# A nanobody against an archaeal nucleotidyltransferase domain

An arginine projected from a helix at the modelled binding site, with other charged side chains on one side and a hydrophobic patch nearby. It belonged to the target, a nucleotidyltransferase domain-containing protein from the TACK group. Every structure and effect on binding described here was computed, not measured.

Target sequence: MDEATLVDLIKGTLEDWRKFFEDPLKYARLIKQVVCGFDPEARVILFGSAAKGLLKPSSDIDVLVVTSLAEDLHSRVKLRIKVKEALGHVTPIELHVVTPREFQEWYSRFLDVYVEV

Starting nanobody: QVQLVQSGGGLVQAGGSLRLSCAASVRVSSINLIGWYRQAPGKQRELVADITRSGDILYADSGKGRFTISRDNAKNTVYLQMNRLKPEDTAVYYCHAITLRGGVSHAWGQGTQVTVSS

A model of the two together, with the target as the first chain:
């Protein structure tokens, strides 16, 4: 693959990612639909640069999934796979899958600005 | 600060229709999520329908198939068309908006009563 072909491939990927930056809440809700198929009590939270209104093309879009299913390693892996199937495997979304206990002990102390969908 | 001014609502017989309007003080295309909630007497406030910035629409089950949300960017207004109304649709309806500019900001309209009589 030559450099011109690699540049074209990168441009195509960045164009594919524009939809995520234009409407991160749409995709947070898609993630919620997916995870609630496994755990109806799951919570999905948009935080980080997206929630602060500081989102740029180089930013990660941080999405937190709070579910008791994350206590089981197999279930955590399965959830991540299902979300990637719905979103695509290469996206700017950084998915954080945690238990309610991990959320209380770690994430709730550090979340300052967020939107729960 | 986004301001939301609602209009529409009122008393209607079962089977009838109403159209609710919500005018925003900013361009509606700059709002990240806008839509409608309702609260019936003795019940918790619940989502009815909303639209994301890119036009993705979500309908709650209670009004699915009977209610239509739409957005008119030129008029800075969001509409909720409610058809085949039932007494169970009786509630105060609230317009709600989320903006992610400079942090998370929530705005609520003043509320409008919808009453569906048999």

Numbering runs sequentially along each chain, without an antibody scheme. The arginine, target Arg29, formed a salt bridge with Asp50 in the binder's CDR2, a loop that also met target Asp23 and Lys26. CDR3 lay against target Leu25, Ala51 to Gly53, and Val113 to Val115. Each round made substitutions in the parent, meaning the best design so far.

## CDR3 and the edge of CDR2

Round 1 introduced V104A+H106Y, and computed binding went up sharply. Binder Val104 had rested against target Ala51, Val113, Tyr114 and Val115. Alanine kept Ala51 and Val115 and added a backbone-to-backbone hydrogen bond with Ala51, perhaps because a smaller side chain allowed a closer approach. Binder Tyr106 reached target Val115 and hydrogen-bonded to the Glu116 backbone, where histidine had lacked a steady partner. Binder Leu33 and Ile98 also gained target Leu25, and binder Leu100 gained target Leu46. This design became the parent.

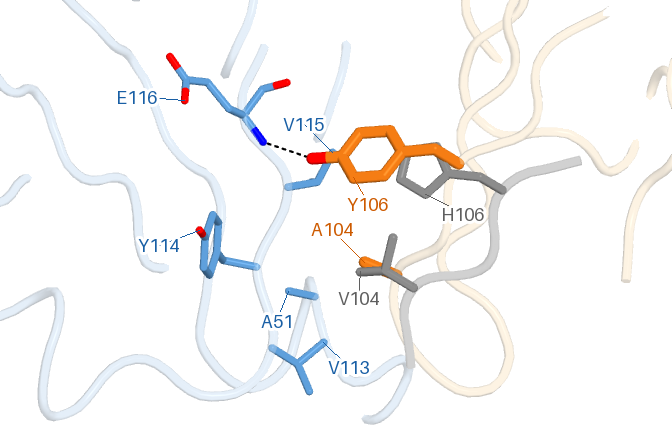
V104A+H106Y beside target Ala51 and Val113 to Glu116, with old side chains gray, new ones orange and target residues blue. Throughout, dashed lines are the polar contacts of just the one model drawn; some don't hold up in repeat predictions, and the text doesn't count them.

In round 2, R53K+G103L+Y106A scored above the parent and was carried forward. Binder Arg53 had hydrogen-bonded to the backbone of target Glu22, whereas lysine only grazed Asp23. Binder Leu103 traded glycine's backbone bond with target Lys52 for packing against Lys52 and Val113, while binder Gly102 gained a backbone bond with target Gly53. Binder Ala106 gave up nearly all of tyrosine's contacts, which suggested that they were dispensable in this combination.

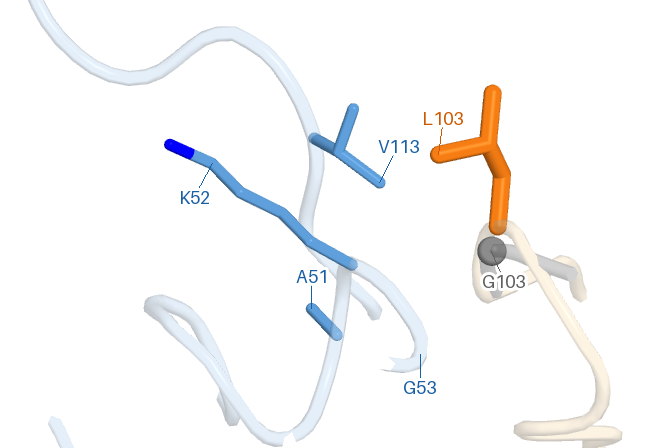
G103L beside target Ala51, Lys52, Gly53 and Val113.

## The charged patch and the hydrophobic patch

Round 3 tried I51W+T52E+D56E, which was predicted to destabilize the complex greatly. In the parent, Thr52 hydrogen-bonded to target Asp23, Asp56 formed salt bridges with target Lys26 and Arg29, and Ile51 brushed that arginine. The variant could not be placed reliably. Repulsion between binder Glu52 and target Asp23 was one plausible cause, and the bulk of tryptophan another.

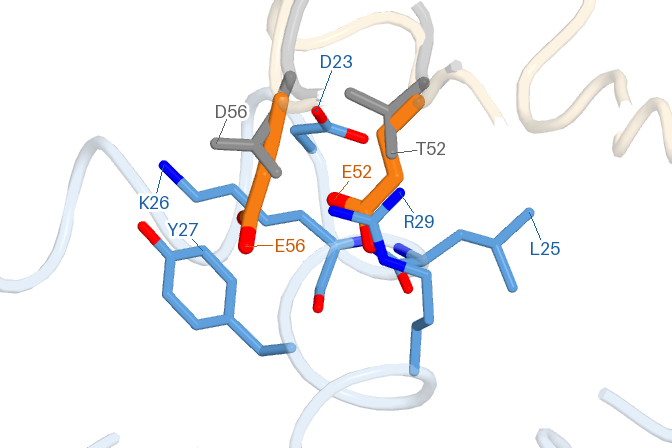
T52E+D56E laid onto the parent's pose, near target Asp23, Lys26 and Arg29.

With I98A+L100F in round 4, predicted affinity was far lower. Binder Ile98 had spanned target Leu25 and Val115, and binder Leu100 had met target Leu25 and Leu46. No dependable arrangement emerged for the variant. Alanine may have left a gap, while a rigid ring may have fitted poorly in leucine's place.

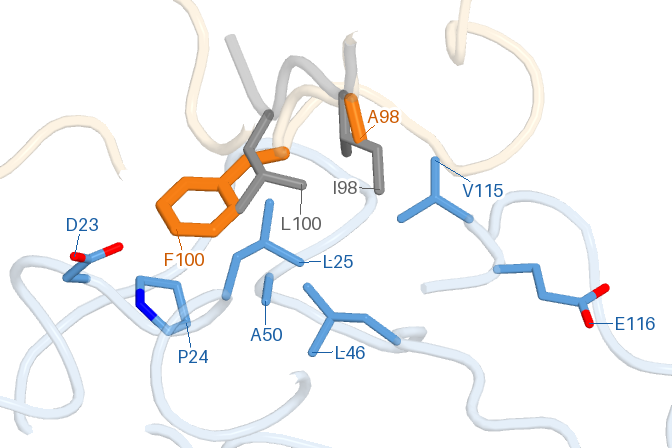
I98A+L100F superimposed on the parent's pose, near target Leu25, Leu46 and Val115.

Round 5, S54G+L100I, scored below the parent. Glycine lost the hydrogen bonds that binder Ser54 had made to target Asp23. Binder Ile100 only skimmed target Leu25, Leu46 and their neighbors, suggesting that side-chain branching mattered. A new hydrogen bond from binder Gln44 to target Glu41 evidently did not compensate.

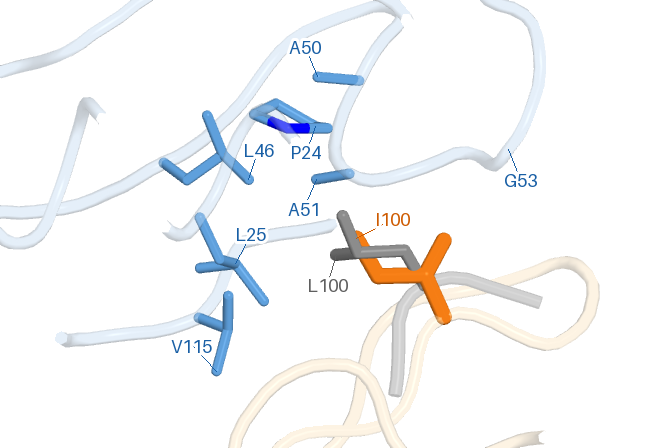
L100I among target Leu25, Leu46, Ala50, Ala51 and Gly53.

Round 6 combined D56S+L58D+A104R, and computed binding went down steeply. The variant's position was uncertain, leaving only the parent's contacts as a guide. Serine removed the charge that had paired with target Lys26 and Arg29, aspartate replaced a leucine lying along target Arg29 and Gln33, and arginine probably needed more room than target Ala51 and Val115 allowed.

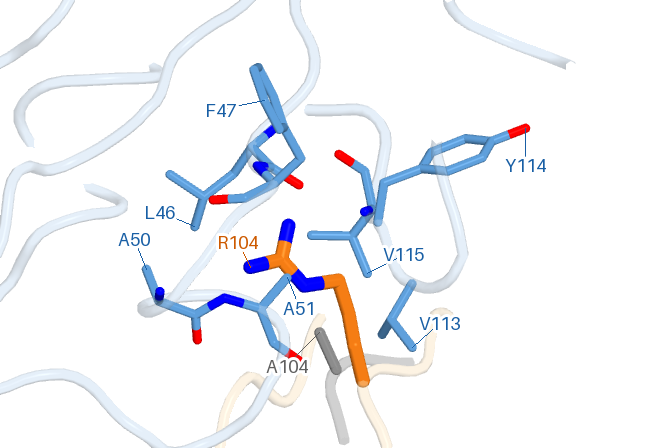
A104R laid onto the parent's pose, near target Ala51, Val113 and Val115.

The pair in round 7, L33F+A106L, scored far below the parent. Leu33 in the binder's CDR1 had leaned on target Leu25, and binder Ala106 had scarcely reached target Val115. Both substitutions added bulk, and the model found no convincing placement. Since position 106 had earlier accommodated tyrosine, crowding at 33 seemed the likelier cause.

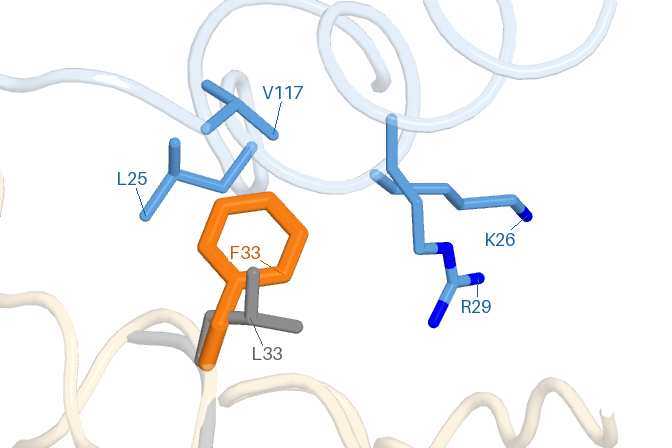
L33F superimposed on the parent's pose, near target Leu25, Lys26 and Arg29.

For T52N+S54E in round 8, predicted affinity was much lower. Binder Thr52 and Ser54 had both hydrogen-bonded to target Asp23, as small hydroxyl side chains readily do with a carboxylate. The new geometry was unresolved, but glutamate would presumably have brought like charges together.

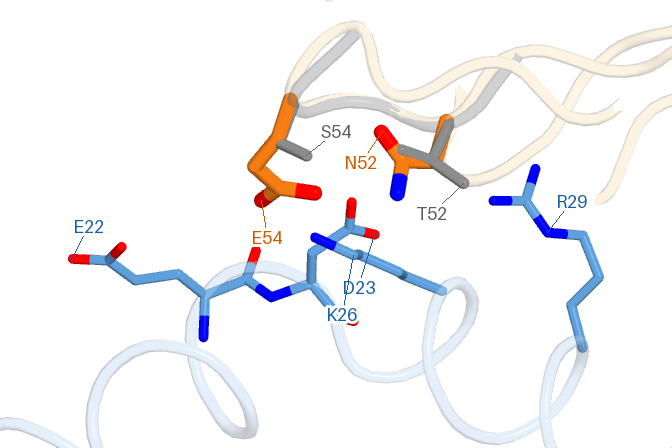
T52N+S54E laid onto the parent's pose, near target Glu22, Asp23 and Lys26.

Round 9 made I51S+I98V, and computed binding fell a long way. Binder Val98 retained isoleucine's partners, target Leu25 and Val115. Binder position 51 lost its faint contact with target Arg29, and binder Asp56 lost its backbone hydrogen bond to that arginine, although binder Asp50 gained packing there. These modest shifts did not readily explain so large a drop.

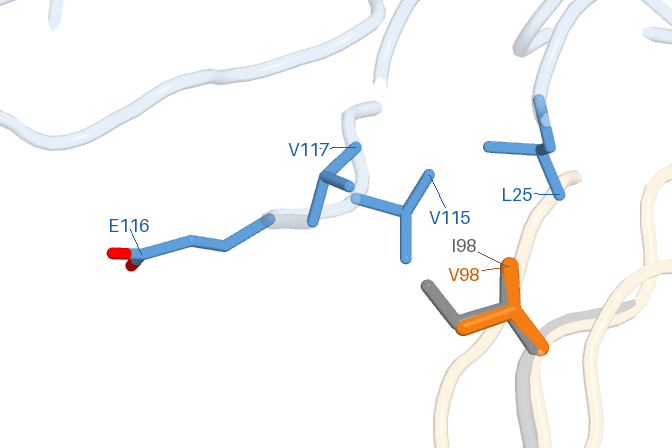
I98V beside target Leu25 and Val115 to Val117.

## Around target Arg29, Leu25 and Ala51

In round 10, D56S+L58N+A104Q was predicted to destabilize the complex severely. As in round 6, no trustworthy placement was found, and the binder lacked both the acid that had paired with target Lys26 and Arg29 and the leucine beside Arg29 and Gln33. Using neutral amides at binder positions 58 and 104 in place of charged groups brought no rescue.

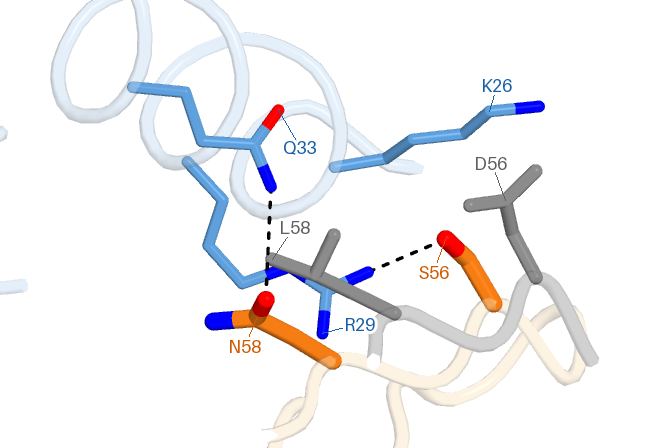
D56S+L58N with target Lys26, Arg29 and Gln33.

Round 11 brought N32D+L58V, and predicted affinity was lower. Binder Val58 still met target Arg29 but, being shorter than leucine, no longer reached Gln33. Binder Asn32 had rested on target Leu25, whereas aspartate only grazed Leu25 and the like-charged Asp23. Binder Asp50 and Leu100 gained packing against target Arg29 and Pro24, respectively, apparently too little to offset this.

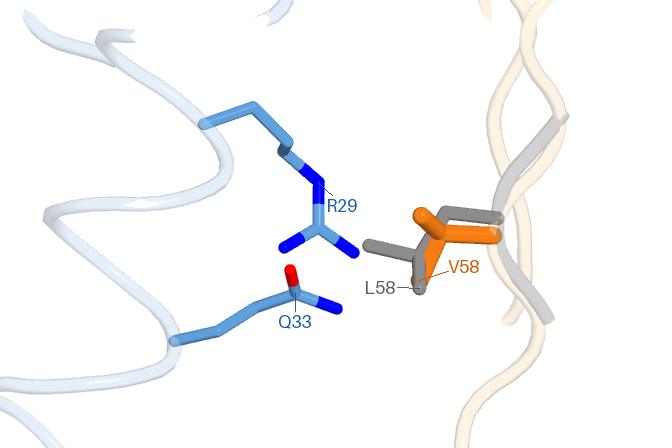
L58V beside target Arg29 and Gln33.

K53Q+A104S, in round 12, scored far below the parent. Binder Gln53 touched target Asp23 as lightly as lysine had. Binder Ser104 hydrogen-bonded to the backbone of target Ala51 but lost Val115. Nearby, binder Leu103 left target Lys52 and Val113, and the backbone bond to target Gly53 passed from binder Gly102 to Leu100. A hydroxyl in this nonpolar spot may have shifted the loop.

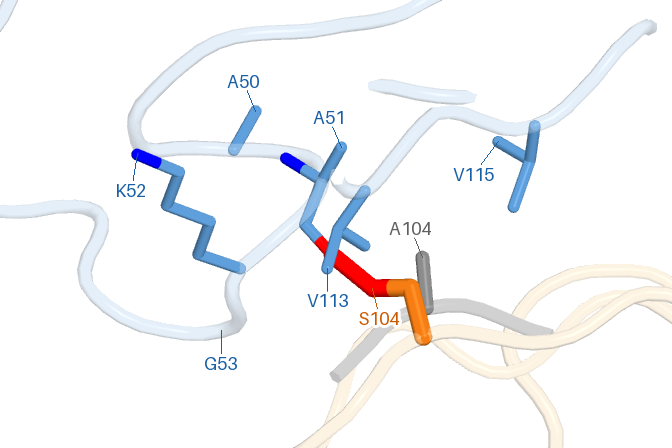
A104S among target Ala51, Lys52, Gly53, Val113 and Val115.

After N32D+L33I+T52V in round 13, computed binding went down greatly. Binder Ile33 kept target Leu25, while binder Asp32 again made only glancing contact. Valine at binder position 52 preserved threonine's shape and lay against target Asp23, Lys26 and Arg29, but lacked the hydroxyl for bonding to Asp23. Binder Ser54 also lost packing against Asp23, and binder Asp56 lost its salt bridge to Lys26 and backbone bond to Arg29, suggesting that these contacts depended on one another.

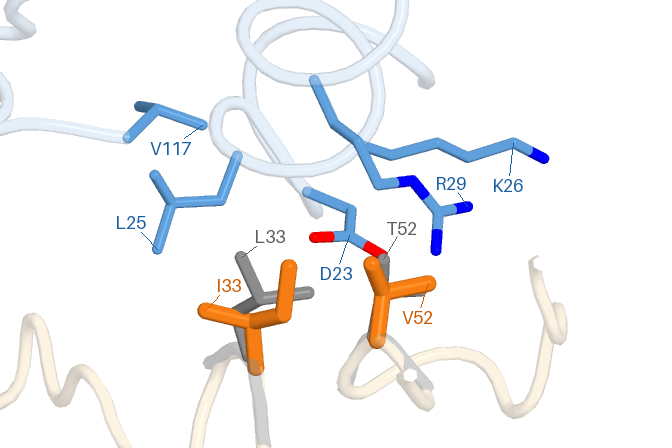
L33I+T52V near target Asp23, Leu25, Lys26 and Arg29.

## The CDR3 loop and its CDR2 neighbors

Round 14 paired L100F+S105G and gave a far lower predicted affinity. In the parent, Leu100 sat against target Leu25 and Leu46, and Ser105 brushed target Val115. As in round 4, a design carrying Phe100 could not be positioned with confidence. That cast suspicion on the ring, although glycine may also have loosened the loop.

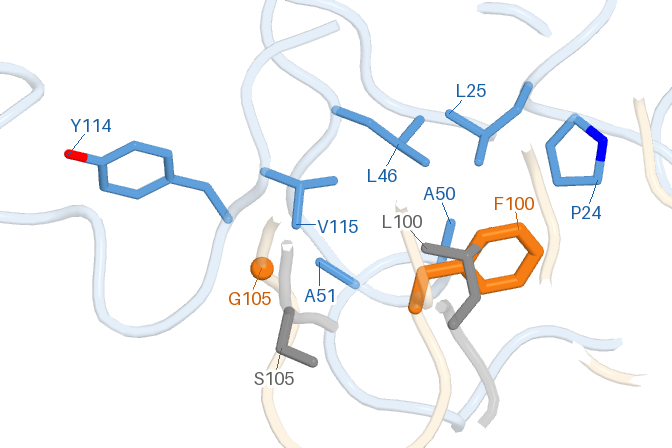
L100F+S105G laid onto the parent's pose, near target Leu25, Leu46 and Val115.

In round 15, T52A+L58N+A104P was predicted to destabilize the complex strongly. The modelled arrangement was unreliable, but each substitution threatened a contact of the parent. Alanine had no hydroxyl for target Asp23, asparagine offered less nonpolar surface to target Arg29 and Gln33, and proline lacked the backbone NH that may have bonded to target Ala51.

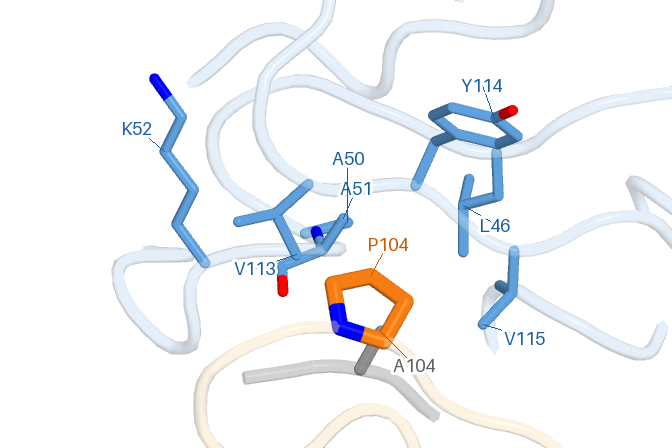
A104P superimposed on the parent's pose, near target Ala51, Val113 and Val115.

Round 16 introduced K53Y+L103G, which scored above the parent and replaced it. Binder Tyr53 lightly touched target Glu22 as well as Asp23. The restored binder Gly103 only skimmed target Ala51 to Gly53 and Val113, giving up leucine's packing. Binder Leu33 lost target Leu25, and binder Gly102 lost its bond to target Gly53. The contacts did not explain the gain.

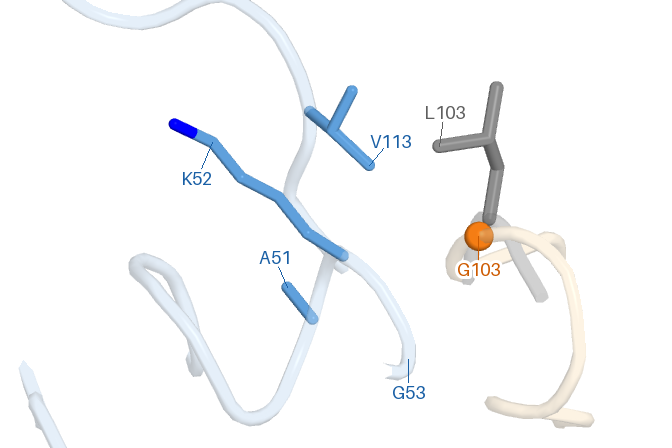
L103G beside target Ala51, Lys52, Gly53 and Val113.

## The whole interface

The round 16 design was the best overall. It differed from the start by R53Y+V104A+H106A, had a confidently modelled interface, and scored far above the starting nanobody.

Final nanobody: QVQLVQSGGGLVQAGGSLRLSCAASVRVSSINLIGWYRQAPGKQRELVADITYSGDILYADSGKGRFTISRDNAKNTVYLQMNRLKPEDTAVYYCHAITLRGGASAAWGQGTQVTVSS

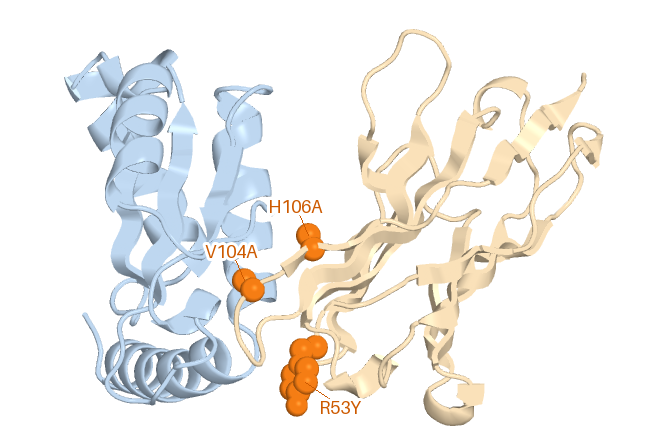
The final complex, with the target pale blue, the binder pale orange and side chains that differ from the start as orange spheres.

On the charged patch, the predictions favored small hydroxyl side chains at binder positions 52 and 54 for target Asp23. They also favored Asp56 for target Lys26 and Arg29, and Leu58 along target Arg29 and Gln33. Binder Asp50 paired with Arg29 too, but was never varied.

On the hydrophobic patch, they favored aliphatic side chains of particular shapes: binder Ile98 against target Leu25 and Val115, Leu100 against target Leu25 and Leu46, and a small, nonpolar Ala104 beside target Val115, its backbone bonded to target Ala51. Binder positions 53, 103 and 106 accepted quite different residues.

Because substitutions always came in groups, each preference remained an inference. With that limit, the predictions argued against placing acids near target Asp23, and, on the binder, against removing the CDR2 hydroxyls or the charge at 56, replacing Leu33, Ile51 or Leu58, putting phenylalanine at 100, or putting a large residue, a polar residue or proline at 104.